# Fitting a minibinder to a DUF1802 family protein

How does a helical minibinder grip a site built largely from loops? On this DUF1802 family protein from Nitrososphaerota, exposed backbone groups lie among hydrophobic and charged side chains. Covering them displaces water, so a binder must balance nonpolar packing against the need for hydrogen-bond partners.

Target sequence: MMPEMMLKEWSTIIGALESGEQLVILRKGGIMEAASGFIVQSDRFLLYPTWEHQTAHNIREPYLHYMRQERPPSNINTITSYAQVLHEQDILSDDTIQRLEEFHIWSREYIQNRRAWQPQRPIKAVFLRVFRINPIQIPILDEYSGCKSWLDSDVVCDGGRPILDDKQIKLQLEKFQSIVS

Starting binder, 72 residues: QRRRRRRRRTRAERVERVARLLRERARMSRGRARRQAAQILAYYASLSSDVLDAMDDMDDDELFDFMAELNR

Folding the sequences together gives this model.
């Protein structure tokens, strides 16, 4: 029985992940992970919502409703889901990244800007199965701020309801793998 | 109270400020921190000339949090 790691993600993206509308996260890194870029540090992690610096220009218009305006109290965050990694893939091809558009809600402007940051570094696409859990409130700690993507937690989580059932996730994973492989 | 408007920083001043934050908070070596700072600032400059001015107005905690989005 081990405490879960957490991955920081926009609250907007977590909303899309928890609805099943998004299945793939796109990460690059390149400041803290200079040699390797973004590294998946656990194949299972809590989704830790962030609220700062979210901009509508980075989200495709049909999905702007995921940009909730209600913020939590300044010292408490709520965890409502965890993710299981089913596939990760480093991608350098603009065509491949474009073909992944159905798996995420980022705008083309966001993707173009991420490609422009250290253009020789690949974008890591991580295909996730997301599970809803009973909400867990945790304190927001000073050490959570800054450039780090991965956080340690005291949370032990041993259940959850998958957003997509086995048949649905298998179908989507096969579609994803046909694009990136 | 009227907020004090900072004079615009030169490129060298911006690079040294970001490099200092990378050394202090991300524990980078001096040479790497300077090269990375230059890359970060070149990237933000390519987005908009106004972004660099906005970064000058941030305190160090705000600036380091802002740059965390780039490390996604």
């Amino acid at each position: 029985m081990m405490p879960e790691m957490m991955l920081k993600e926009w609250s907007t993206i977590i909303g899309a992940l928890e609805s099943g509308e998004q299945l793939v996260i796109l990460r690059k890194g390149g400041i803290m992970e200079a040699a390797s870029g973004f590294i998946v540090q656990s194949d299972r992690f809590l989704l830790y919502p962030t609220w700062e610096h979210q901009t509508a220009h980075n989200i495709r218009e049909p999905y702007l409703h995921y940009m909730r305006q209600e913020r939590p109290p300044s010292n408490i965050n709520t965890i409502t889901s965890y993710a299981q990694v089913l596939h990760e893939q480093d991608i350098l091809s603009d065509d491949t990244i474009q073909r992944l558009e159905e798996f995420h809600i980022w705008s083309r402007e966001y993707i173009q800007n991420r490609r422009a940051w250290q253009p020789q570094r690949p974008i890591k696409a991580v295909f996730l199965r997301v599970f809803r859990i009973n909400p867990i409130q945790i304190p927001i700690l000073d050490e959570y701020s800054g450039c780090k993507s991965w956080l340690d937690s005291d949370v032990v989580c041993d259940g959850g309801r998958p957003i997509l059932d086995d048949k649905q996730i298998k179908l989507q994973l096969e579609k994803f793998q046909s694009i990136v492989s | 109270q009227r907020r004090r408007r900072r004079r615009r920083r030169t490129r060298a001043e911006r690079v040294e400020r970001v490099a200092r934050l990378l050394r202090e908070r991300a524990r980078m070596s001096r040479g790497r921190a300077r090269r990375q700072a230059a890359q970060i600032l070149a990237y933000y400059a390519s987005l908009s000339s106004d972004v660099l001015d906005a970064m000058d107005d941030m305190d160090d905690d705000e600036l380091f949090d802002f740059m965390a989005e780039l490390n996604r």

All structures here are computed, and each mutation's effect is inferred from a model of the interface, not measured. Each step is compared with the reference, the best design so far. Mutated residues belong to the binder, and the partners they contact belong to the target.

## Step 1

What follows from mutating arginine 32 to valine, isoleucine 40 to methionine and glutamate 69 to asparagine? In helix 2, Arg32 hydrogen-bonds to Ile31's backbone and touches Ala34, while Ile40 contacts Ile31 and Trp117. Glu69, in helix 4, hydrogen-bonds to Trp10 and touches His53.

Prediction: Computed binding goes down. Met40 keeps both partners, but Val32 has no lasting contact and Asn69 retains only His53. The missing hydrogen bonds may be responsible.

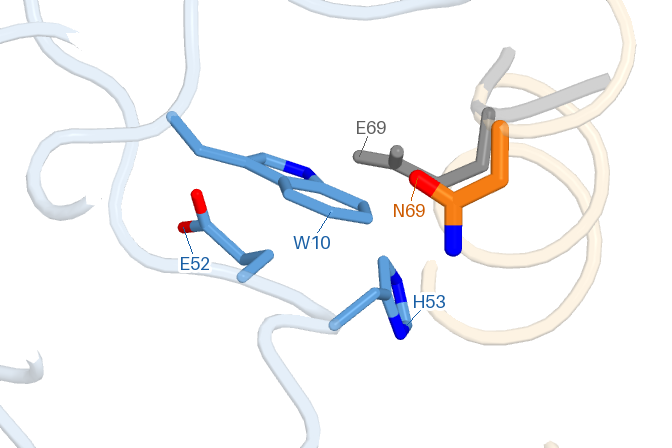
Glutamate 69 to asparagine near Trp10, Glu52 and His53, with the old side chain gray, the new one orange and target residues blue. Only one of the repeated predictions is pictured each time, with dashes for its possible hydrogen bonds; the discussion ignores those that don't recur across predictions.

## Step 2

Ala68, in helix 4, rests against the target's Gly146 and Cys147. What does mutating alanine 68 to serine do?

Prediction: The mutation is expected to be harmless, but is not kept. Ser68 still meets Cys147, suggesting room for a small hydroxyl.

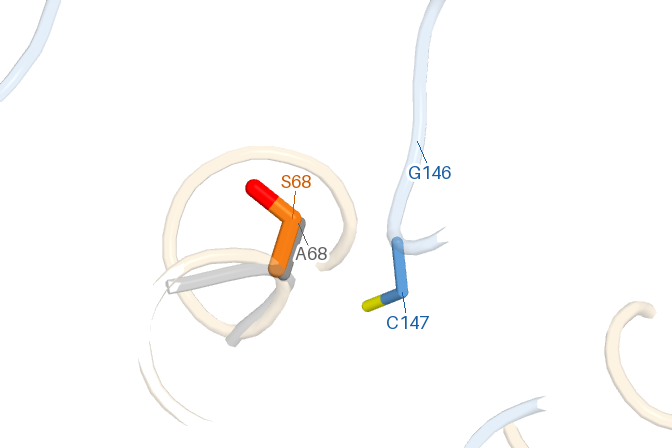
Alanine 68 to serine beside Gly146 and Cys147.

## Step 3

How do alanine 68 to asparagine and leucine 70 to alanine fare together? Ala68 contacts Gly146 and Cys147; Leu70, also in helix 4, touches Ile31 and Trp117 and hydrogen-bonds through its backbone to Arg114.

Prediction: Computed binding falls sharply, and the binder cannot be reliably placed. Crowding at 68 or lost nonpolar bulk at 70 could explain it.

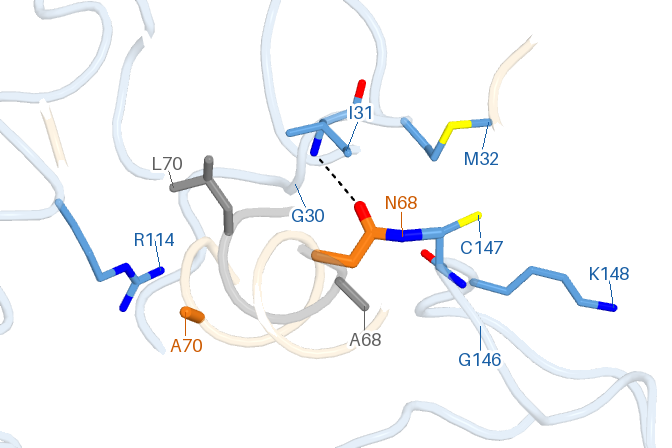
Alanine 68 to asparagine and leucine 70 to alanine near Ile31, Arg114, Gly146 and Cys147.

## Step 4

In helix 4, Phe66 lies against His53, while Met67 grazes Ile31 and Cys147. What comes of phenylalanine 66 to glutamine with methionine 67 to isoleucine?

Prediction: The pair is predicted to be helpful and enters the reference. Gln66 only brushes His53, and Ile67 only Ile31. The binder's Asn71 gains Gly29, while its Ala26 and Met28 lose packing. These contacts do not explain the gain.

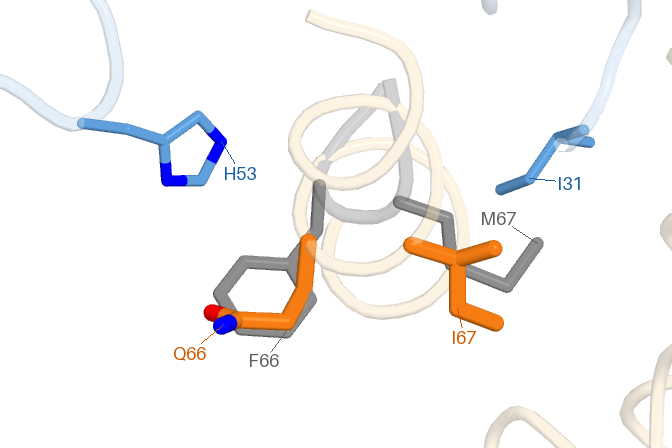
Phenylalanine 66 to glutamine and methionine 67 to isoleucine near Ile31 and His53.

## Step 5

Ile40 and Leu70 both contact Trp117, and Leu70 also reaches Ile31. What happens with isoleucine 40 to methionine and leucine 70 to arginine?

Prediction: Computed binding drops steeply, leaving no dependable binding geometry. Met40 kept its contacts in step 1, so suspicion falls on the charge introduced among nonpolar groups at 70.

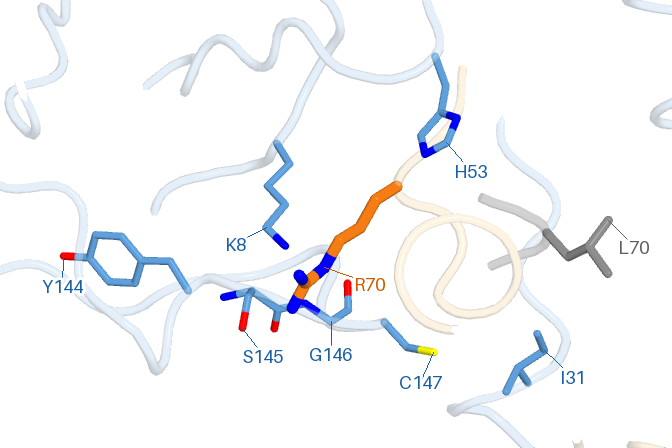
Leucine 70 to arginine, overlaid on the reference's pose, near Lys8, Ile31, His53 and Cys147.

## Step 6

What about glutamine 39 to arginine and arginine 72 to asparagine? Gln39, in helix 2, hydrogen-bonds to Gln118. The terminal Arg72 forms a salt bridge with Glu9, touches Trp10 and sits near the like-charged Arg27.

Prediction: Together they are expected to be harmful. Arg39 merely skims Trp117. Asn72 preserves backbone bonds to Lys28, Gly29 and Arg114 but loses Glu9 and Trp10, and contacts with Asn113 and His53 weaken elsewhere. Either mutation could be responsible.

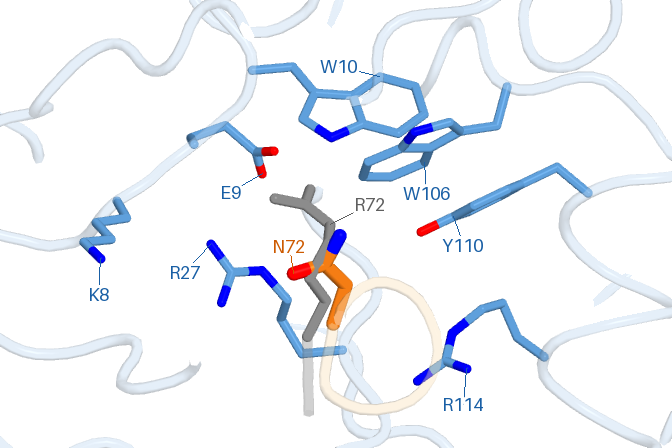
Arginine 72 to asparagine near Glu9, Trp10, Arg27 and Arg114.

## Step 7

Ala26, in helix 1, hardly reaches Met32. What is the effect of alanine 26 to valine?

Prediction: Computed binding goes up, and Val26 joins the reference. It lightly touches Ile31, Met32 and Cys147, while the binder's Gln39 gains packing on Gln118. A slightly larger nonpolar group may fill this edge better, though the contacts are faint.

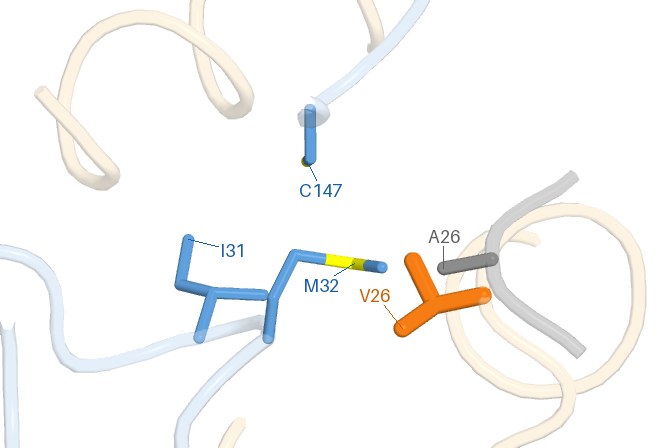
Alanine 26 to valine near Ile31, Met32 and Cys147.

## Step 8

Gln36, in helix 2, hydrogen-bonds to Gly30's backbone and leans on Ile31. How does glutamine 36 to methionine change things?

Prediction: This mutation is predicted to be helpful and is carried forward. Met36 contacts both Ile31 and Trp117. Covering these hydrophobic side chains with a flexible, nonpolar chain apparently outweighs losing the Gly30 bond and the binder's Arg32 contacts.

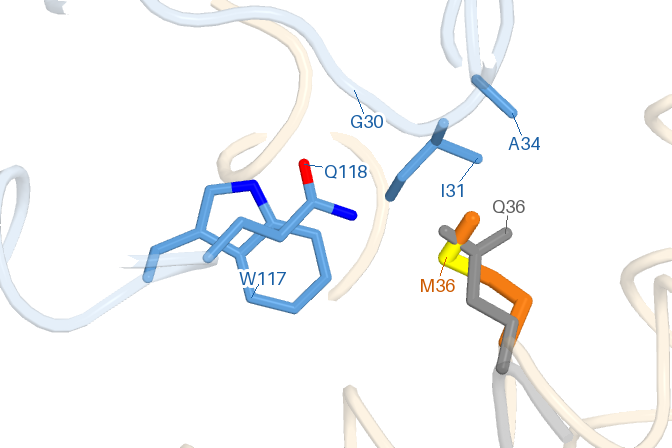
Glutamine 36 to methionine near Gly30, Ile31 and Trp117.

## Step 9

What results from glutamine 39 to glutamate, phenylalanine 64 to aspartate and glutamine 66 to phenylalanine? Gln39 touches Trp117 and bonds to Gln118; in helix 4, Phe64 covers Gly146 and Cys147 and Gln66 brushes His53.

Prediction: Computed binding holds steady, and the reference stands. Glu39 keeps the Gln118 bond, Asp64 scarcely reaches Gly146, and Phe66 settles against His53. Gains and losses may cancel.

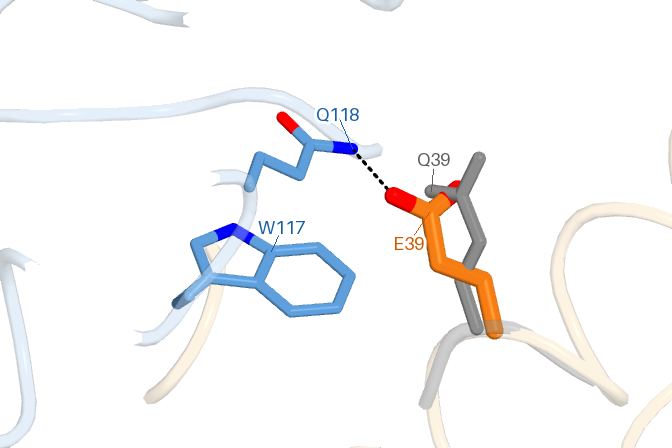
Glutamine 39 to glutamate beside Trp117 and Gln118.

## Step 10

Leu70 rests on Trp117, with its backbone bonded to Arg114 and Trp117. What does leucine 70 to arginine do alone?

Prediction: It is predicted to be severely harmful, with no trustworthy placement of the binder. This mutation therefore suffices for a loss like that of step 5. A long, charged side chain probably fits poorly where a compact hydrophobic one sat.

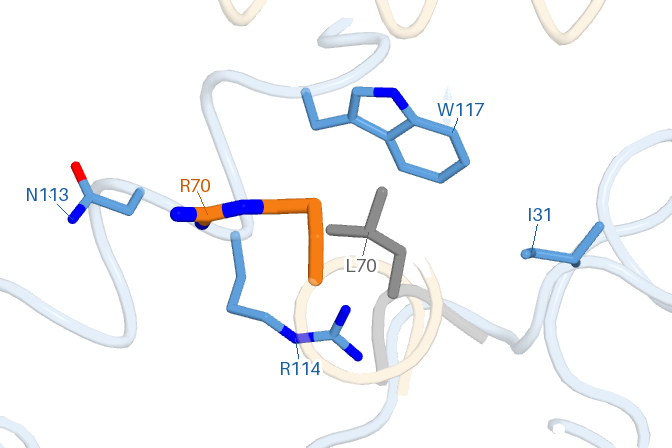
Leucine 70 to arginine near Ile31, Arg114 and Trp117.

## Step 11

How does the design respond to methionine 36 to alanine, glutamate 69 to tryptophan and leucine 70 to glycine? Met36 and Leu70 both contact Trp117, and Glu69 bonds to Trp10.

Prediction: Computed binding plunges, and the binder's position becomes uncertain. Stripping nonpolar bulk from Trp117, replacing a hydrogen-bond acceptor with a large ring, and loosening the helix with glycine could all contribute.

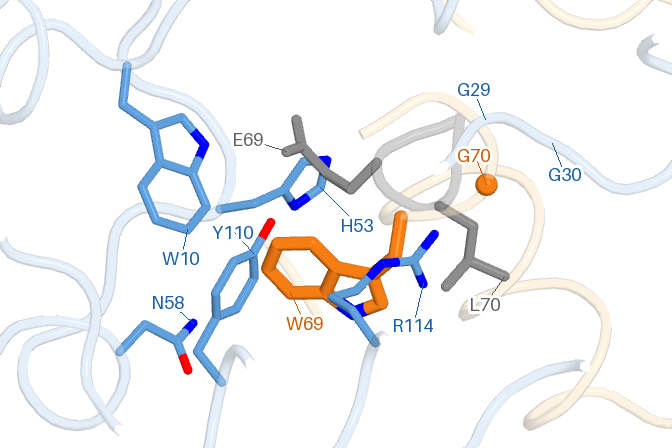
Glutamate 69 to tryptophan and leucine 70 to glycine near Trp10, His53 and Arg114.

## Step 12

Gln66 grazes His53, and Ala68 meets Gly146 and Cys147. What follows glutamine 66 to phenylalanine with alanine 68 to serine?

Prediction: The pair is expected to be harmless and is left behind. Phe66 remains peripheral. Ser68 adds a hydrogen bond to Cys147's backbone, which may only repay the cost of removing water from its hydroxyl.

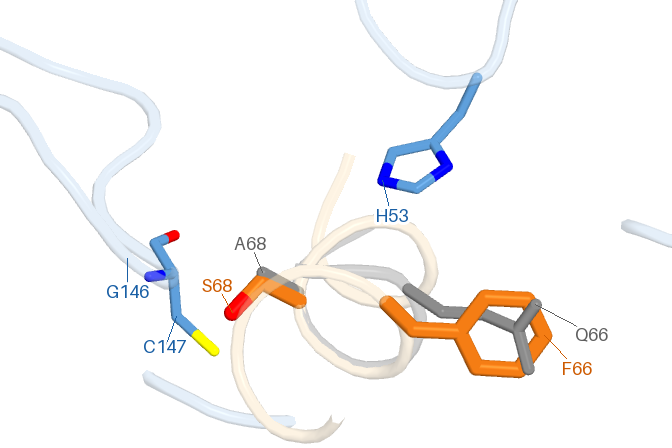
Alanine 68 to serine and glutamine 66 to phenylalanine near His53, Gly146 and Cys147.

## Step 13

With Gln66 just touching His53, what does glutamine 66 to phenylalanine do by itself?

Prediction: Computed binding is essentially unchanged, so Gln66 stays. The ring makes equally little contact. This hints that Ile67 mattered more in step 4, although the background has since changed.

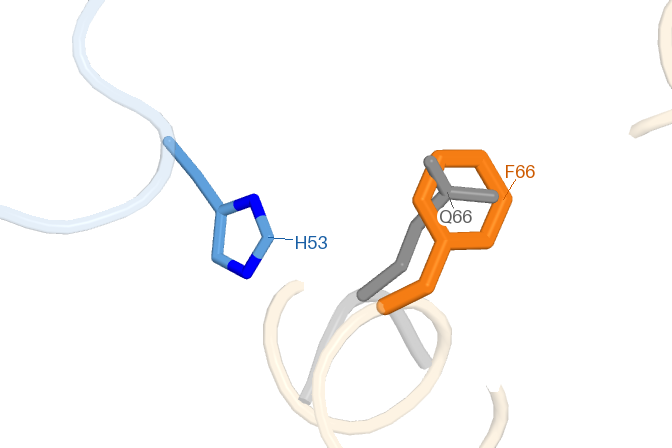
Glutamine 66 to phenylalanine beside His53.

## Step 14

Leu22, in helix 1, skims Ile31, while Leu70 lies against Trp117. What about leucine 22 to phenylalanine with leucine 70 to methionine?

Prediction: Computed binding goes down by a large margin. Phe22 gains packing on Ile31 and Met70 still touches Trp117, but the backbone bonds from 70 to Arg114 and Trp117 disappear. Leucine's branched shape may position that backbone, though Phe22 could share the blame.

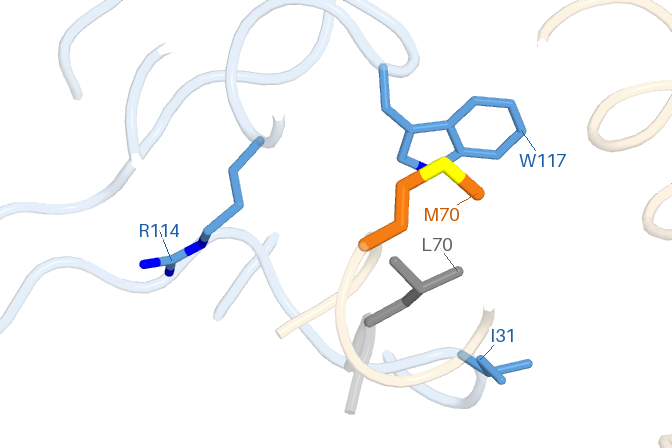
Leucine 70 to methionine near Ile31, Arg114 and Trp117.

## Step 15

Phe64 lies over Gly146 and Cys147. What is the effect of phenylalanine 64 to tyrosine?

Prediction: The mutation is predicted to be harmless and is not adopted. Tyr64 preserves the packing and hydrogen-bonds to Cys147's backbone, apparently too little to matter alone.

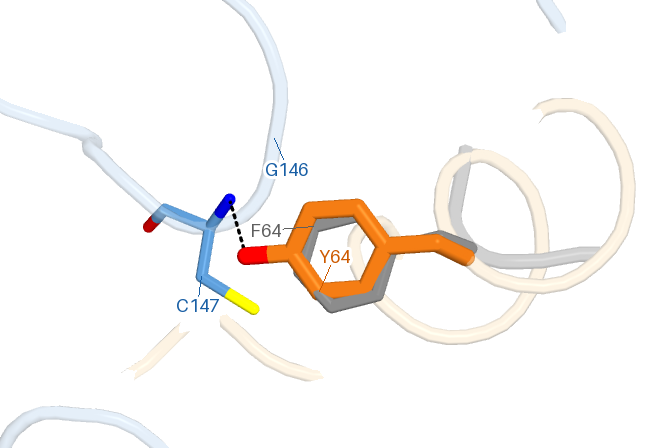
Phenylalanine 64 to tyrosine beside Gly146 and Cys147.

## Step 16

How do phenylalanine 64 to tyrosine, aspartate 65 to serine and alanine 68 to serine combine? Phe64 and Ala68 contact Gly146 and Cys147; Asp65, in the same helix, touches His53 and bonds to it through the backbone.

Prediction: Computed binding rises, and all three enter the reference. Tyr64 and Ser68 both hydrogen-bond to Cys147's backbone, Ser65 adds a side-chain bond to His53, and Gln66 now packs there too. Tyr64 and Ser68 were each neutral earlier, so the gain may come from Ser65 or from the combination.

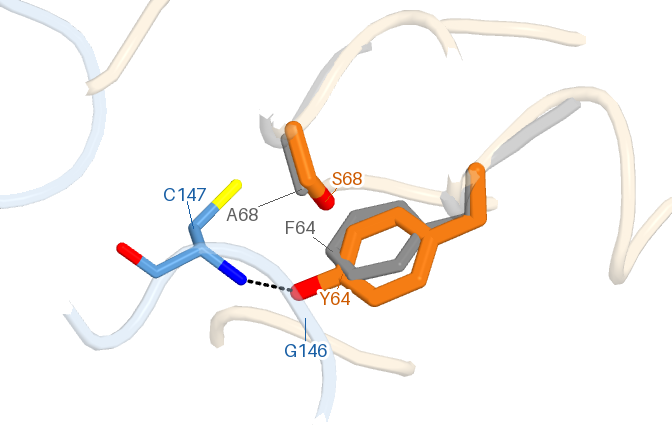
Phenylalanine 64 to tyrosine and alanine 68 to serine beside Gly146 and Cys147.

## Step 17

Leu47, in helix 2, brushes Asn113, and Ile67 brushes Ile31. What comes of leucine 47 to methionine with isoleucine 67 to tyrosine?

Prediction: Computed binding stays level, and neither is kept. Both replacements touch the same partners just as lightly, suggesting tolerant positions at the rim.

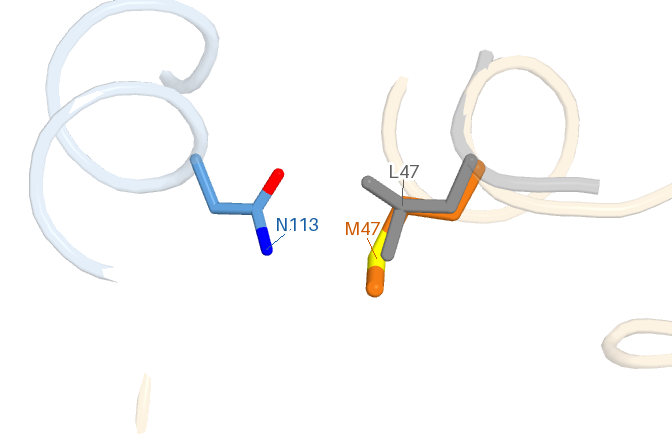
Leucine 47 to methionine beside Asn113.

## Step 18

Val26 now rests on Met32, while Tyr64 covers Gly146 and Cys147 and bonds to the latter's backbone. What happens with valine 26 to tyrosine and tyrosine 64 to leucine?

Prediction: The pair is predicted to be harmful. Tyr26 contacts Met32 and Cys147 and bonds to Cys147's backbone, but Leu64 loses sustained contact and the binder's Ser68 loses its hydrogen bond. The new tyrosine may displace helix 4 or fail to make up for the old one.

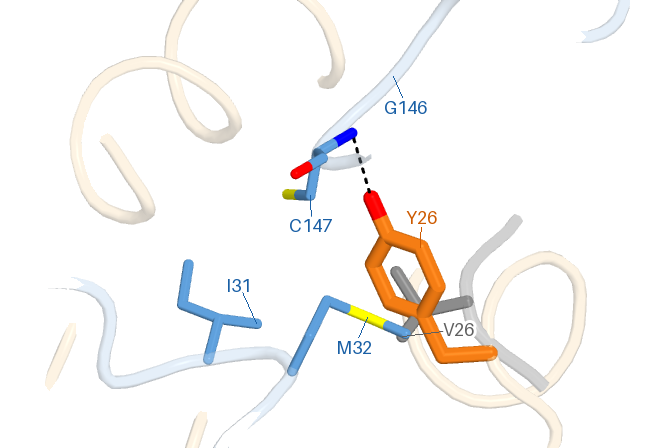
Valine 26 to tyrosine and tyrosine 64 to leucine near Met32, Gly146 and Cys147.

## What this target favors

The best design comes from step 16 and carries Val26, Met36, Tyr64, Ser65, Gln66, Ile67 and Ser68. Its interface is modelled confidently, and its computed binding is far above that of the start.

Final binder: QRRRRRRRRTRAERVERVARLLRERVRMSRGRARRMAAQILAYYASLSSDVLDAMDDMDDDELYSQISELNR

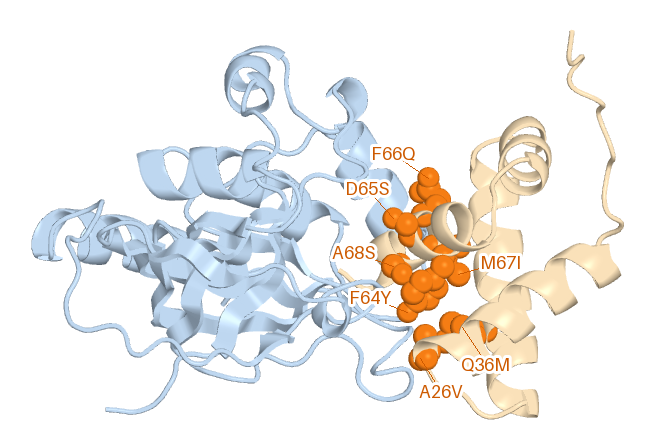
The final complex, with the target pale blue, the binder pale orange and side chains that differ from the start as orange spheres.

The predictions favor nonpolar cover for the target's Ile31, Met32 and Trp117. The binder supplies it with Val26, Met28, Met36, Ile40, Tyr43 and Leu70, with valine at 26 and methionine at 36 each helping alone.

They also favor polar partners at the binder's C-terminal end. Hydroxyls at 64, 65 and 68 work as a set, facing the target's Cys147 backbone and His53. Glu69 bonds to Trp10. Asn71, never mutated, bonds to the backbone of Gly30, Ile31, Met32 and Cys147, while Arg72 reaches Trp10, Thr50 and the Lys28–Gly29 backbone. Binder positions 47, 66 and 67 appear more forgiving.

The predictions argue against shortening the binder's Glu69 or Arg72, or losing the Gln118 hydrogen-bond partner at 39, although those changes were only tried in combinations. Above all, they favor keeping leucine at 70: arginine alone is enough for a large computed loss, and every variant with alanine, glycine or methionine there also fares far worse.